An arginine projects from a helix at the heart of this site, with another arginine one turn away and lysines around them. The target is a DUF3718 domain-containing protein from Alteromonadaceae, and the binder is an 89-residue helical miniprotein. Nothing here has been made or tested: structures and binding effects alike are predictions.

Target sequence: MLKIVKTSLVIATATLAFTGTAHANVEEALANICNIVTADDKGELRKKIRSVESDYRLKLHDYYSGISCNGQSLIRTAIENNAVEVGTLLVKKMPSKELQAPEKDGKTLQAWISENGHQSHAIASVLEGRL

Starting binder: SERERIRRALRIVVEEVYRALREAGAERFDVDAVVDLIEAAFVRLGLRSVMNEAATRAERVLERLKGEGFTPEEVRRILREVFEEFVSQ

Computed backbone of the complex, before any changes:
């Protein structure tokens, strides 16, 4: 299993860990996912998710935990950028068990939301309905 | 032919989505729920190669027609029209 970490100044960087010979192609396919999330482009996000499943047979939950946008998960990035349409889609597509799991920093989404004052965010309300 | 095979397969997708909506038991479904079921049907039937374009077309039509959601019968009708147009081009 390979991990690739990138840091960008202003532009969010997707970081992915995959096995096998196709990892560079999947990394390229997901390279702009952080920008799609930041822009709240629900149509492009859904199309990206479909394309990855079509080409690589990976569902969102297979790569969600491997993606980092300036050090944050996709759902945290959506909340921080007030990307309500994208954040809602992400929460609806992730399995409930994965939504409850600690993320890379050891904190669940729910704990992170509370600690960062996002309890009233529309995405937080959607998350509560999934728990 | 390839086109006829795809047409037949898309009709099966429509009926799989309709059945799944009926089994869920709700009266109306939002666009996200319908699109999720469309995608699941394509994957289950081994149709990943056409899924991206066909599902994108269906999503675009459903988003344009959204209101208080869709009944299973409305979804079935809409998908039949969208997929027949898709395969006829």
């Amino acid at each position: 299993m390979l991990k690739i970490v990138k840091t960008s100044l202003v532009i969010a960087t997707a970081t992915l860990a995959f096995t096998g010979t196709a990892h560079a192609n999947v990394e390229e396919a997901l390279a702009n996912i952080c920008n799609i999330v930041t822009a709240d482009d629900k149509g492009e996000l859904r199309k990206k998710i479909r394309s990855v499943e079509s080409d690589y047979r990976l569902k969102l939950h297979d790569y969600y935990s491997g993606i980092s946008c300036n050090g944050q998960s996709l759902i945290r990035t959506a909340i921080e950028n007030n990307a309500v349409e994208v954040g809602t889609l992400l929460v609806k597509k992730m399995p409930s068990k994965e939504l409850q799991a600690p993320e890379k920093d050891g904190k669940t989404l729910q704990a992170w939301i509370s600690e960062n004052g996002h309890q009233s965010h529309a995405i937080a309300s959607v998350l509560e309905g999934r728990l | 032919s390839e086109r006829e095979r795809i047409r037949r397969a898309l009709r099966i997708v429509v009926e799989e989505v309709y059945r799944a909506l009926r089994e869920a038991g709700a009266e109306r479904f939002d666009v996200d729920a319908v699109v999720d079921l469309i995608e699941a049907a394509f994957v289950r039937l081994g149709l990943r190669s056409v899924m991206n374009e066909a599902a994108t077309r269906a999503e675009r039509v459903l988003e344009r027609l959204k209101g208080e959601g869709f009944t299973p019968e409305e979804v079935r009708r809409i998908l039949r029209e969208v997929f027949e147009e898709f395969v006829s081009q």

Each mutant is built on, and compared with, the working design, meaning the best so far.

## Mutant 1: E59D

Q: Binder Glu59, in helix 3, forms salt bridges with target Arg46 and Arg50 and rests against Arg46. Is predicted binding lower or higher after E59D?

A: Much higher. Asp59 keeps the salt bridges, and binder Met51 now also lies against target Arg50. The shorter side chain may hold its charge between the arginines with less flexibility. E59D enters the working design.

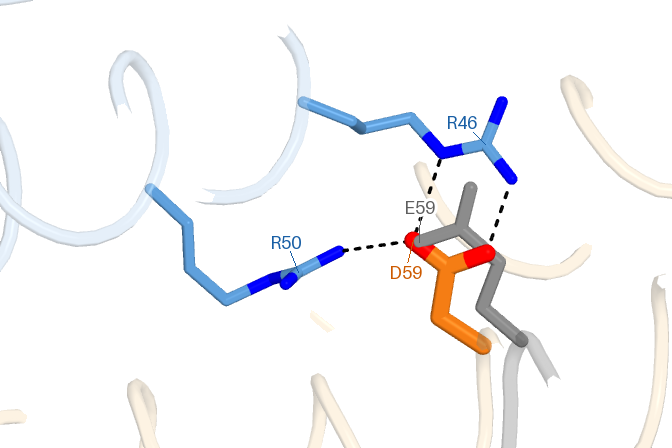
E59D beside target Arg46 and Arg50, with the old side chain gray, the new one orange and target residues blue. Dashes in these pictures mark polar contacts in a single prediction; the discussion ignores those that don't recur across predictions.

## Mutant 2: V34A

Q: Binder Val34, in helix 2, makes no lasting contact with the target. What happens to predicted binding with V34A?

A: It improves. Ala34 makes no lasting contact either, so the interface offers no explanation, though alanine does suit helices better than valine. V34A is carried forward.

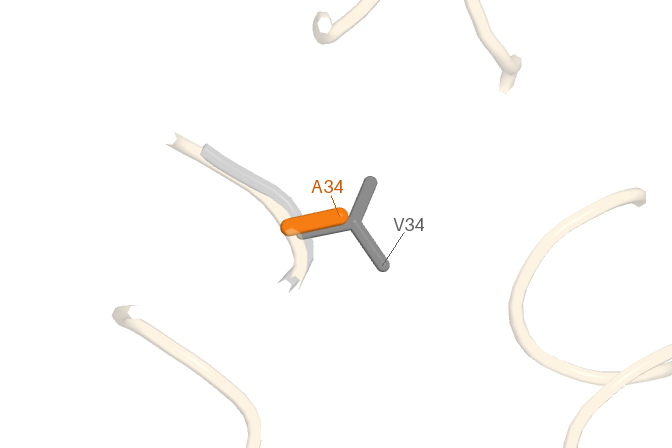
V34A, with no target residue close enough to draw.

## Mutant 3: G46N

Q: Binder Gly46 lies in a loop, without steady target contact. In which direction, if any, does G46N move predicted binding?

A: Sharply downward. No reliable complex emerges. Glycine may allow a turn that asparagine makes less comfortably.

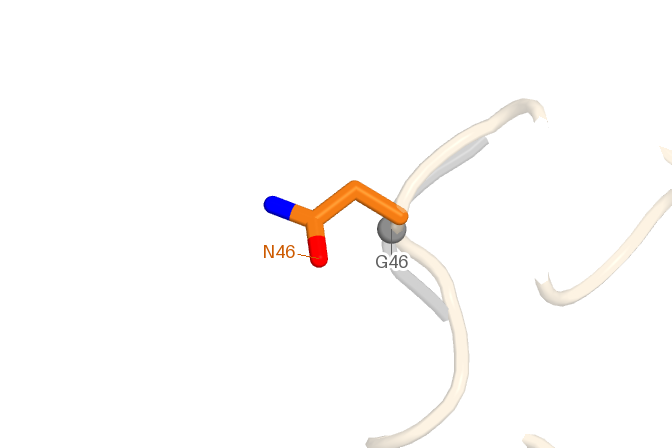
G46N overlaid on the earlier pose, with no target residue in range.

## Mutant 4: F29H

Q: Binder Phe29 is another loop residue with no stable target contact. How is F29H expected to bind compared with the working design?

A: Far more weakly, with no dependable placement on the target. Perhaps polar histidine cannot replace the phenyl ring in the binder's own packing.

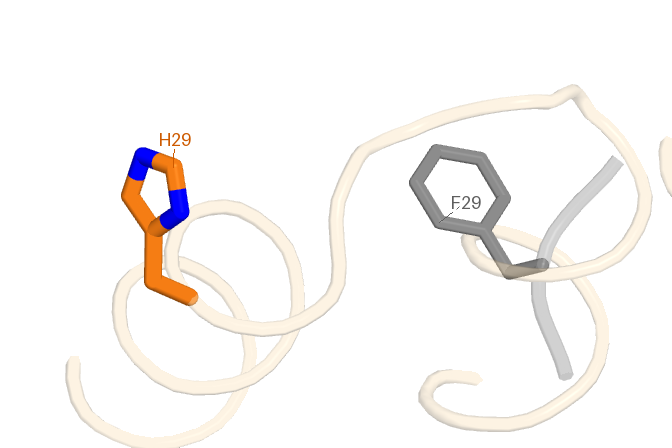
F29H overlaid on the earlier pose, with no target residue nearby.

## Mutant 5: D32N+E39Q+D59I

Q: In binder helix 2, Asp32 pairs with target Lys42, Arg46 and Lys92, and Glu39 with target Arg50 and Lys93. Binder Asp59 pairs with and rests against both arginines. Should D32N+E39Q+D59I bind worse than the working design?

A: Yes, far worse by prediction, and its position is uncertain. Removing so much negative charge opposite a positive surface is the likely cause, but the mutations cannot be judged separately.

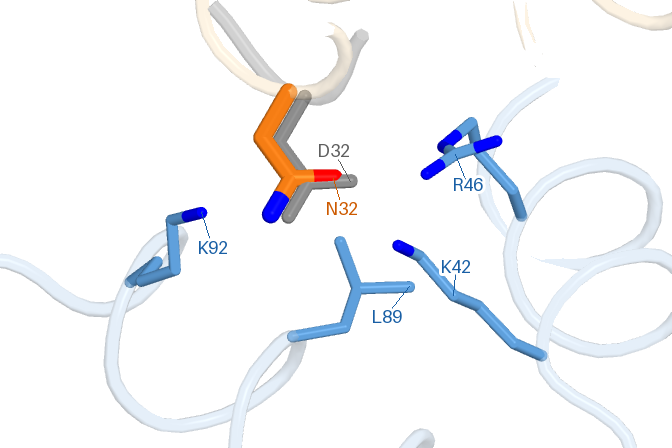
D32N overlaid on the earlier pose, with target Lys42, Arg46, Leu89 and Lys92.

## Mutant 6: V43A+M51D+R60P

Q: Binder Val43, in helix 2, grazes target Glu53. In helix 3, Met51 lies against target Arg50, Glu53 and Ser54, and Arg60 sits near the like charge of target Lys47. Is predicted binding lower or higher after V43A+M51D+R60P?

A: Much lower, with no trustworthy pose. Proline could break the helix, and Asp51 could repel target Glu53, but no single cause is isolated.

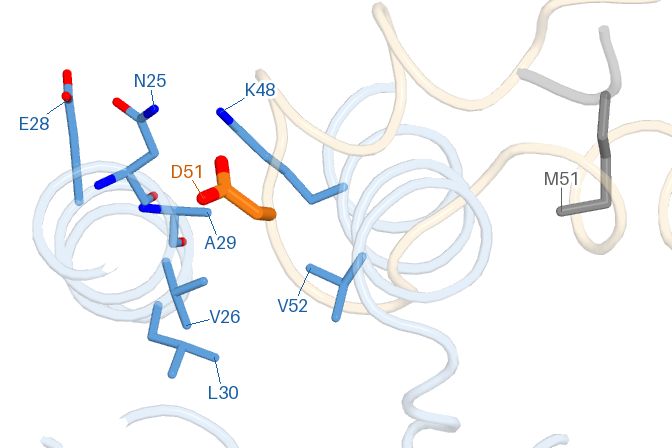
M51D overlaid on the earlier pose, with target residues including Asn25, Glu28, Lys48 and Val52.

## Mutant 7: V31R

Q: Binder Val31, in helix 2, only brushes target Arg46. What happens to predicted binding with V31R?

A: It gets much weaker, and the binder finds no convincing position. A larger side chain may not fit here, and a positive one may also be repelled.

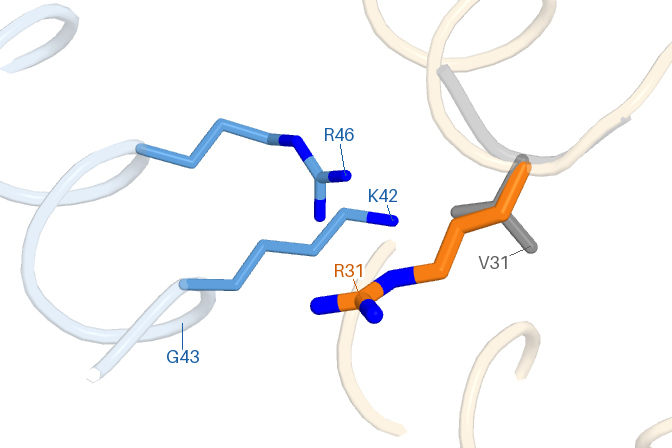
V31R overlaid on the earlier pose, with target Lys42, Gly43 and Arg46.

## Mutant 8: D59S

Q: Binder Asp59 is salt-bridged to target Arg46 and Arg50 and nestles against them. Which way, if any, does D59S shift predicted binding?

A: Steeply downward, leaving the pose in doubt. Serine can hydrogen-bond but lacks the charge that these arginines probably need.

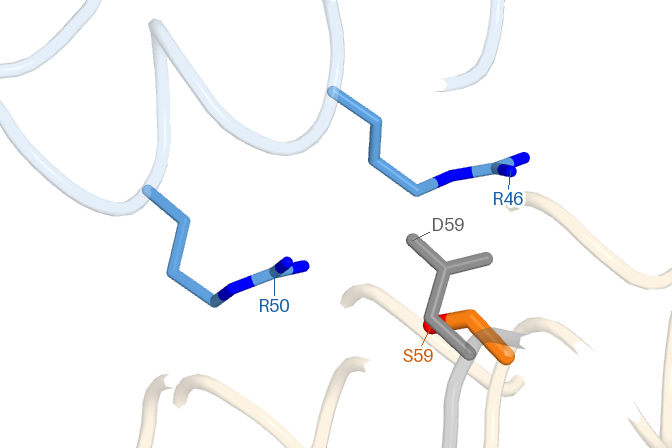
D59S with target Arg46 and Arg50.

## Mutant 9: D32A+V35I+E39K

Q: Along binder helix 2, Asp32 pairs with target Lys42, Arg46 and Lys92, Val35 leans on target Arg46, and Glu39 pairs with target Arg50 and Lys93. How is D32A+V35I+E39K expected to bind relative to the working design?

A: Far more weakly, without a reliable pose. Deleting one negative charge and reversing another plausibly spoils the match to the site. The effect of Ile35 alone is unknown.

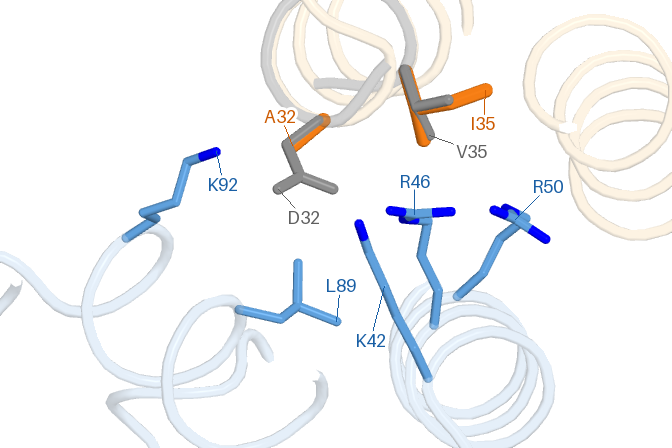
D32A and V35I overlaid on the earlier pose, with target Lys42, Arg46, Arg50, Leu89 and Lys92.

## Mutant 10: D59N

Q: Binder Asp59 bridges target Arg46 and Arg50, and asparagine has nearly its shape. Should D59N bind worse than the working design?

A: Yes, the prediction is far worse, and no clear complex forms. With size preserved, the lost charge is the likeliest reason.

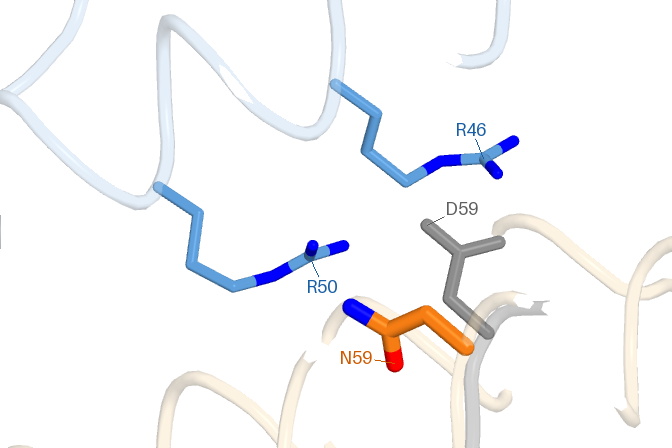
D59N overlaid on the earlier pose, with target Arg46 and Arg50.

## Mutant 11: R60W

Q: Binder Arg60 lies close to target Lys47, which is also positive. Is predicted binding lower or higher after R60W?

A: Much lower, and the placement is unreliable. The contacts do not explain this, since a repulsion is removed. A bulky ring may simply fit this polar spot poorly.

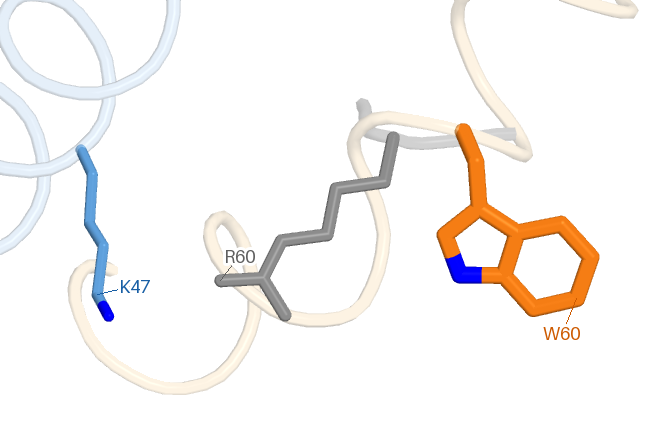
R60W overlaid on the earlier pose, with target Lys47.

## Mutant 12: E63D

Q: Binder Glu63, in helix 3, forms salt bridges with target Lys42 and Arg46. What happens to predicted binding with E63D?

A: It weakens greatly. Asp63 holds no steady contact with the target, so the shorter acid apparently cannot reach. The swap that helps at position 59 hurts here.

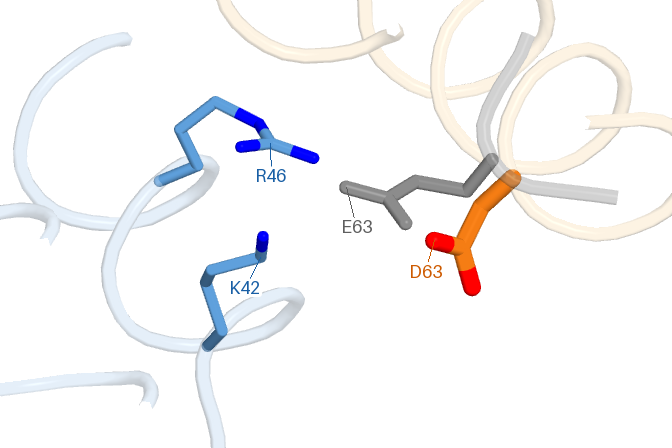
E63D with target Lys42 and Arg46.

## Mutant 13: M51A

Q: Binder Met51 lies across target Arg50, Glu53 and Ser54. In which direction, if any, does M51A move predicted binding?

A: Far downward. Ala51 only skims target Arg50, and binder Arg48 loses its backbone hydrogen bond to target Ser54. Binder Glu39 settles against Arg50, while binder Lys66 nears the like charge of target Lys42. Methionine's long nonpolar chain probably fills space that alanine leaves empty.

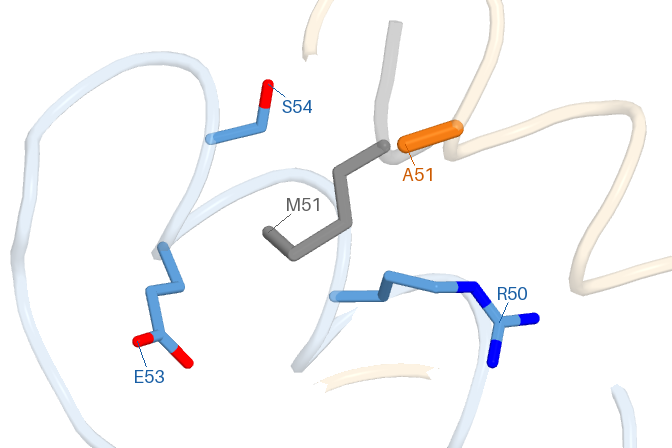
M51A with target Arg50, Glu53 and Ser54.

## Mutant 14: R48Y+N52Q+R60G

Q: In binder helix 3, Arg48 makes a backbone hydrogen bond to target Ser54 and lies against the similarly charged target Arg57. Binder Asn52 rests on target Ser51, and binder Arg60 is near target Lys47. How is R48Y+N52Q+R60G expected to bind compared with the working design?

A: Far more weakly, with no settled pose. Glycine may loosen the helix, but this mutant cannot separate the mutations' effects.

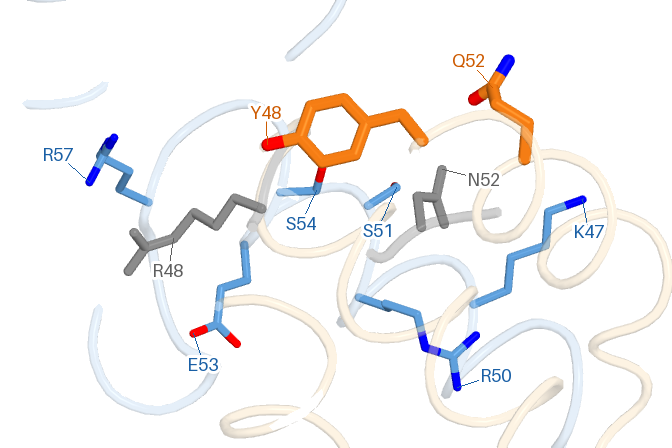
N52Q and R48Y overlaid on the earlier pose, with target Lys47, Arg50, Ser51, Glu53, Ser54 and Arg57.

## Mutant 15: V31Y

Q: Binder Val31 makes only glancing contact with target Arg46. Should V31Y bind worse than the working design?

A: Yes, far worse in the model. Tyr31 merely grazes target Lys42 and Arg46, and binder Asp30 and Asp32 lose hold of target Lys92. New salt bridges, from binder Asp36 to target Arg46 and binder Arg48 to target Glu53, do not compensate. Together with V31R, this suggests little room for bulk.

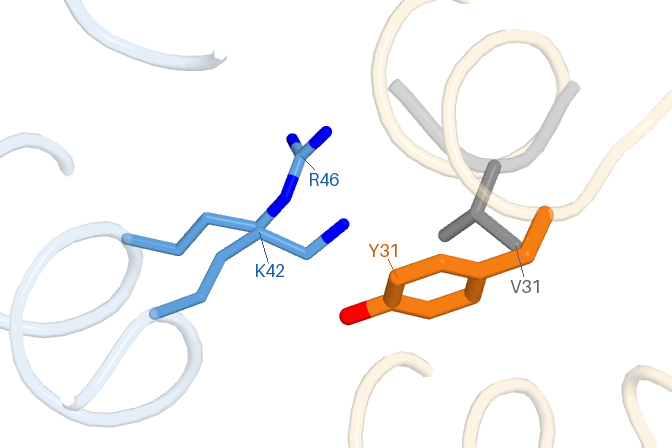
V31Y with target Lys42 and Arg46.

## Mutant 16: N52Q

Q: Binder Asn52 sits against target Ser51. Is predicted binding lower or higher after N52Q?

A: Much lower, with an uncertain pose. The longer amide may crowd a close approach between the helices. This mutation alone could account for mutant 14's result.

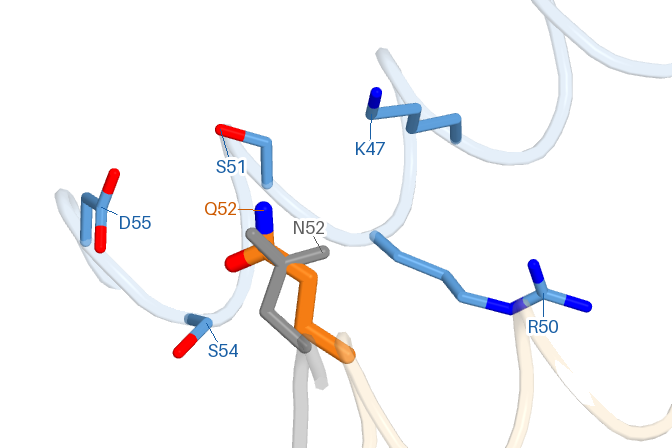
N52Q with target Lys47, Arg50, Ser51, Ser54 and Asp55.

## Mutant 17: D32E

Q: Binder Asp32 pairs with target Lys42, Arg46 and Lys92, and also presses against Lys92. What happens to predicted binding with D32E?

A: It gets far weaker, and no dependable complex appears. The charge is unchanged, so the extra length probably misplaces the carboxylate among its partners.

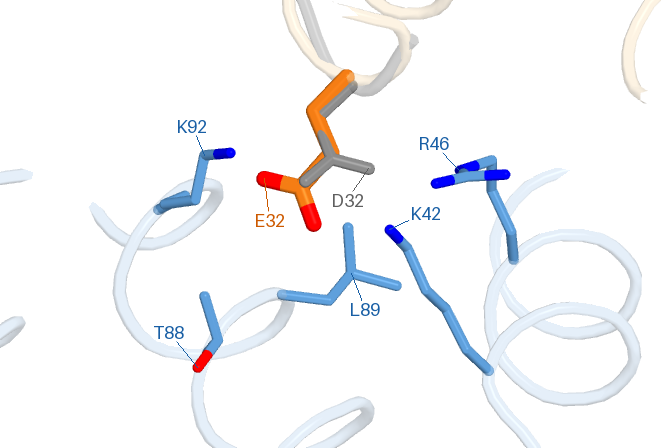
D32E overlaid on the earlier pose, with target Lys42, Arg46, Thr88, Leu89 and Lys92.

## Mutant 18: D59E

Q: Binder Asp59 both pairs with and lies against target Arg46 and Arg50. Which way, if any, does D59E shift predicted binding?

A: Strongly downward. Glu59 keeps the salt bridges but no longer rests on Arg50, and binder Arg60 is no longer close to target Lys47. As in mutant 1, the shorter acid seems to fit more snugly.

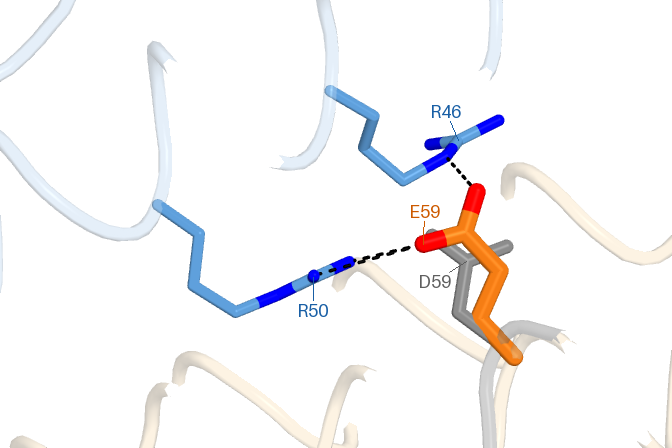
D59E with target Arg46 and Arg50.

## Mutant 19: R11E+E39D+R48Y

Q: Binder Arg11, in helix 1, has no lasting target contact. Binder Glu39 pairs with target Arg50 and Lys93, while binder Arg48 hydrogen-bonds through the backbone to target Ser54 and lies against target Arg57. How is R11E+E39D+R48Y expected to bind compared with the working design?

A: More tightly. Glu11 stays out of contact, Asp39 pairs with and rests on target Arg50 but gives up Lys93, and Tyr48 lies against target Ser54 and Arg57. Binder Met51 stops packing against target Glu53, as does binder Asp59 against target Arg46. Less repulsion from Arg57 and a more negative binder could both help, though no mutation can be credited alone. All three are kept.

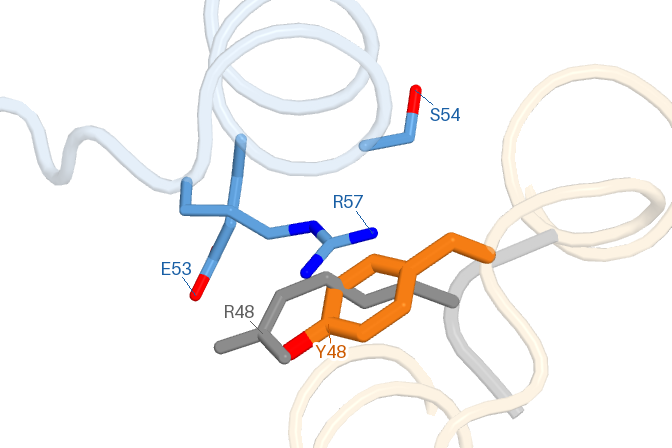
R48Y with target Glu53, Ser54 and Arg57.

## What the target wants

The best design is R11E+V34A+E39D+R48Y+E59D. It is predicted to bind far better than the start, with a confidently modelled interface.

Final binder: SERERIRRALEIVVEEVYRALREAGAERFDVDAAVDLIDAAFVRLGLYSVMNEAATRADRVLERLKGEGFTPEEVRRILREVFEEFVSQ

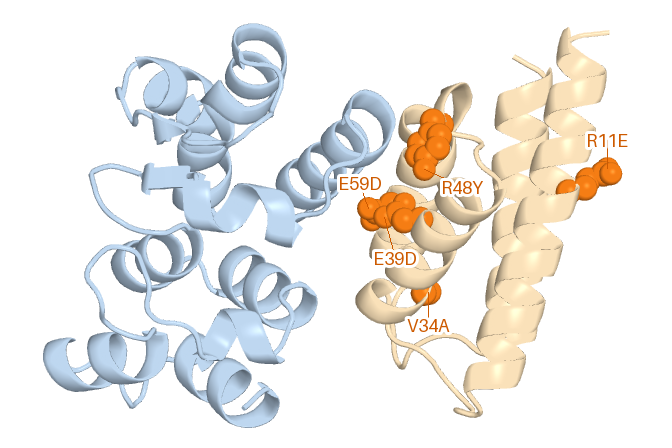
The final complex, with the target pale blue, the binder pale orange and side chains that differ from the start as orange spheres.

The predictions favor acids of the right length along binder helices 2 and 3, facing target Arg46, Arg50 and the surrounding lysines. Binder position 59 needs both the charge and the shortness of aspartate. Position 32 also prefers aspartate, whereas position 63 needs glutamate's reach. Binder Asp30, Asp36 and Asp39 complete the pattern, pairing with target Lys92, Lys93 and Arg50, respectively.

Close packing supports these charges. The predictions favor binder Met51 against target Arg50 and Ser54, compact Asn52 against target Ser51, and alanine at binder position 34. Binder Val35, Ala55 and Thr56 also contact the central arginines, though none is tested alone. Binder Tyr48 beside target Arg57 is supported only in combination.

The predictions argue against neutralizing the central acids, enlarging binder Val31 or Asn52, shrinking Met51, or assuming that aspartate and glutamate are interchangeable. They also favor keeping binder Arg60, which pairs with target Glu44 in the final model, and the binder's loop residues Phe29 and Gly46, which seem to matter without steadily touching the target.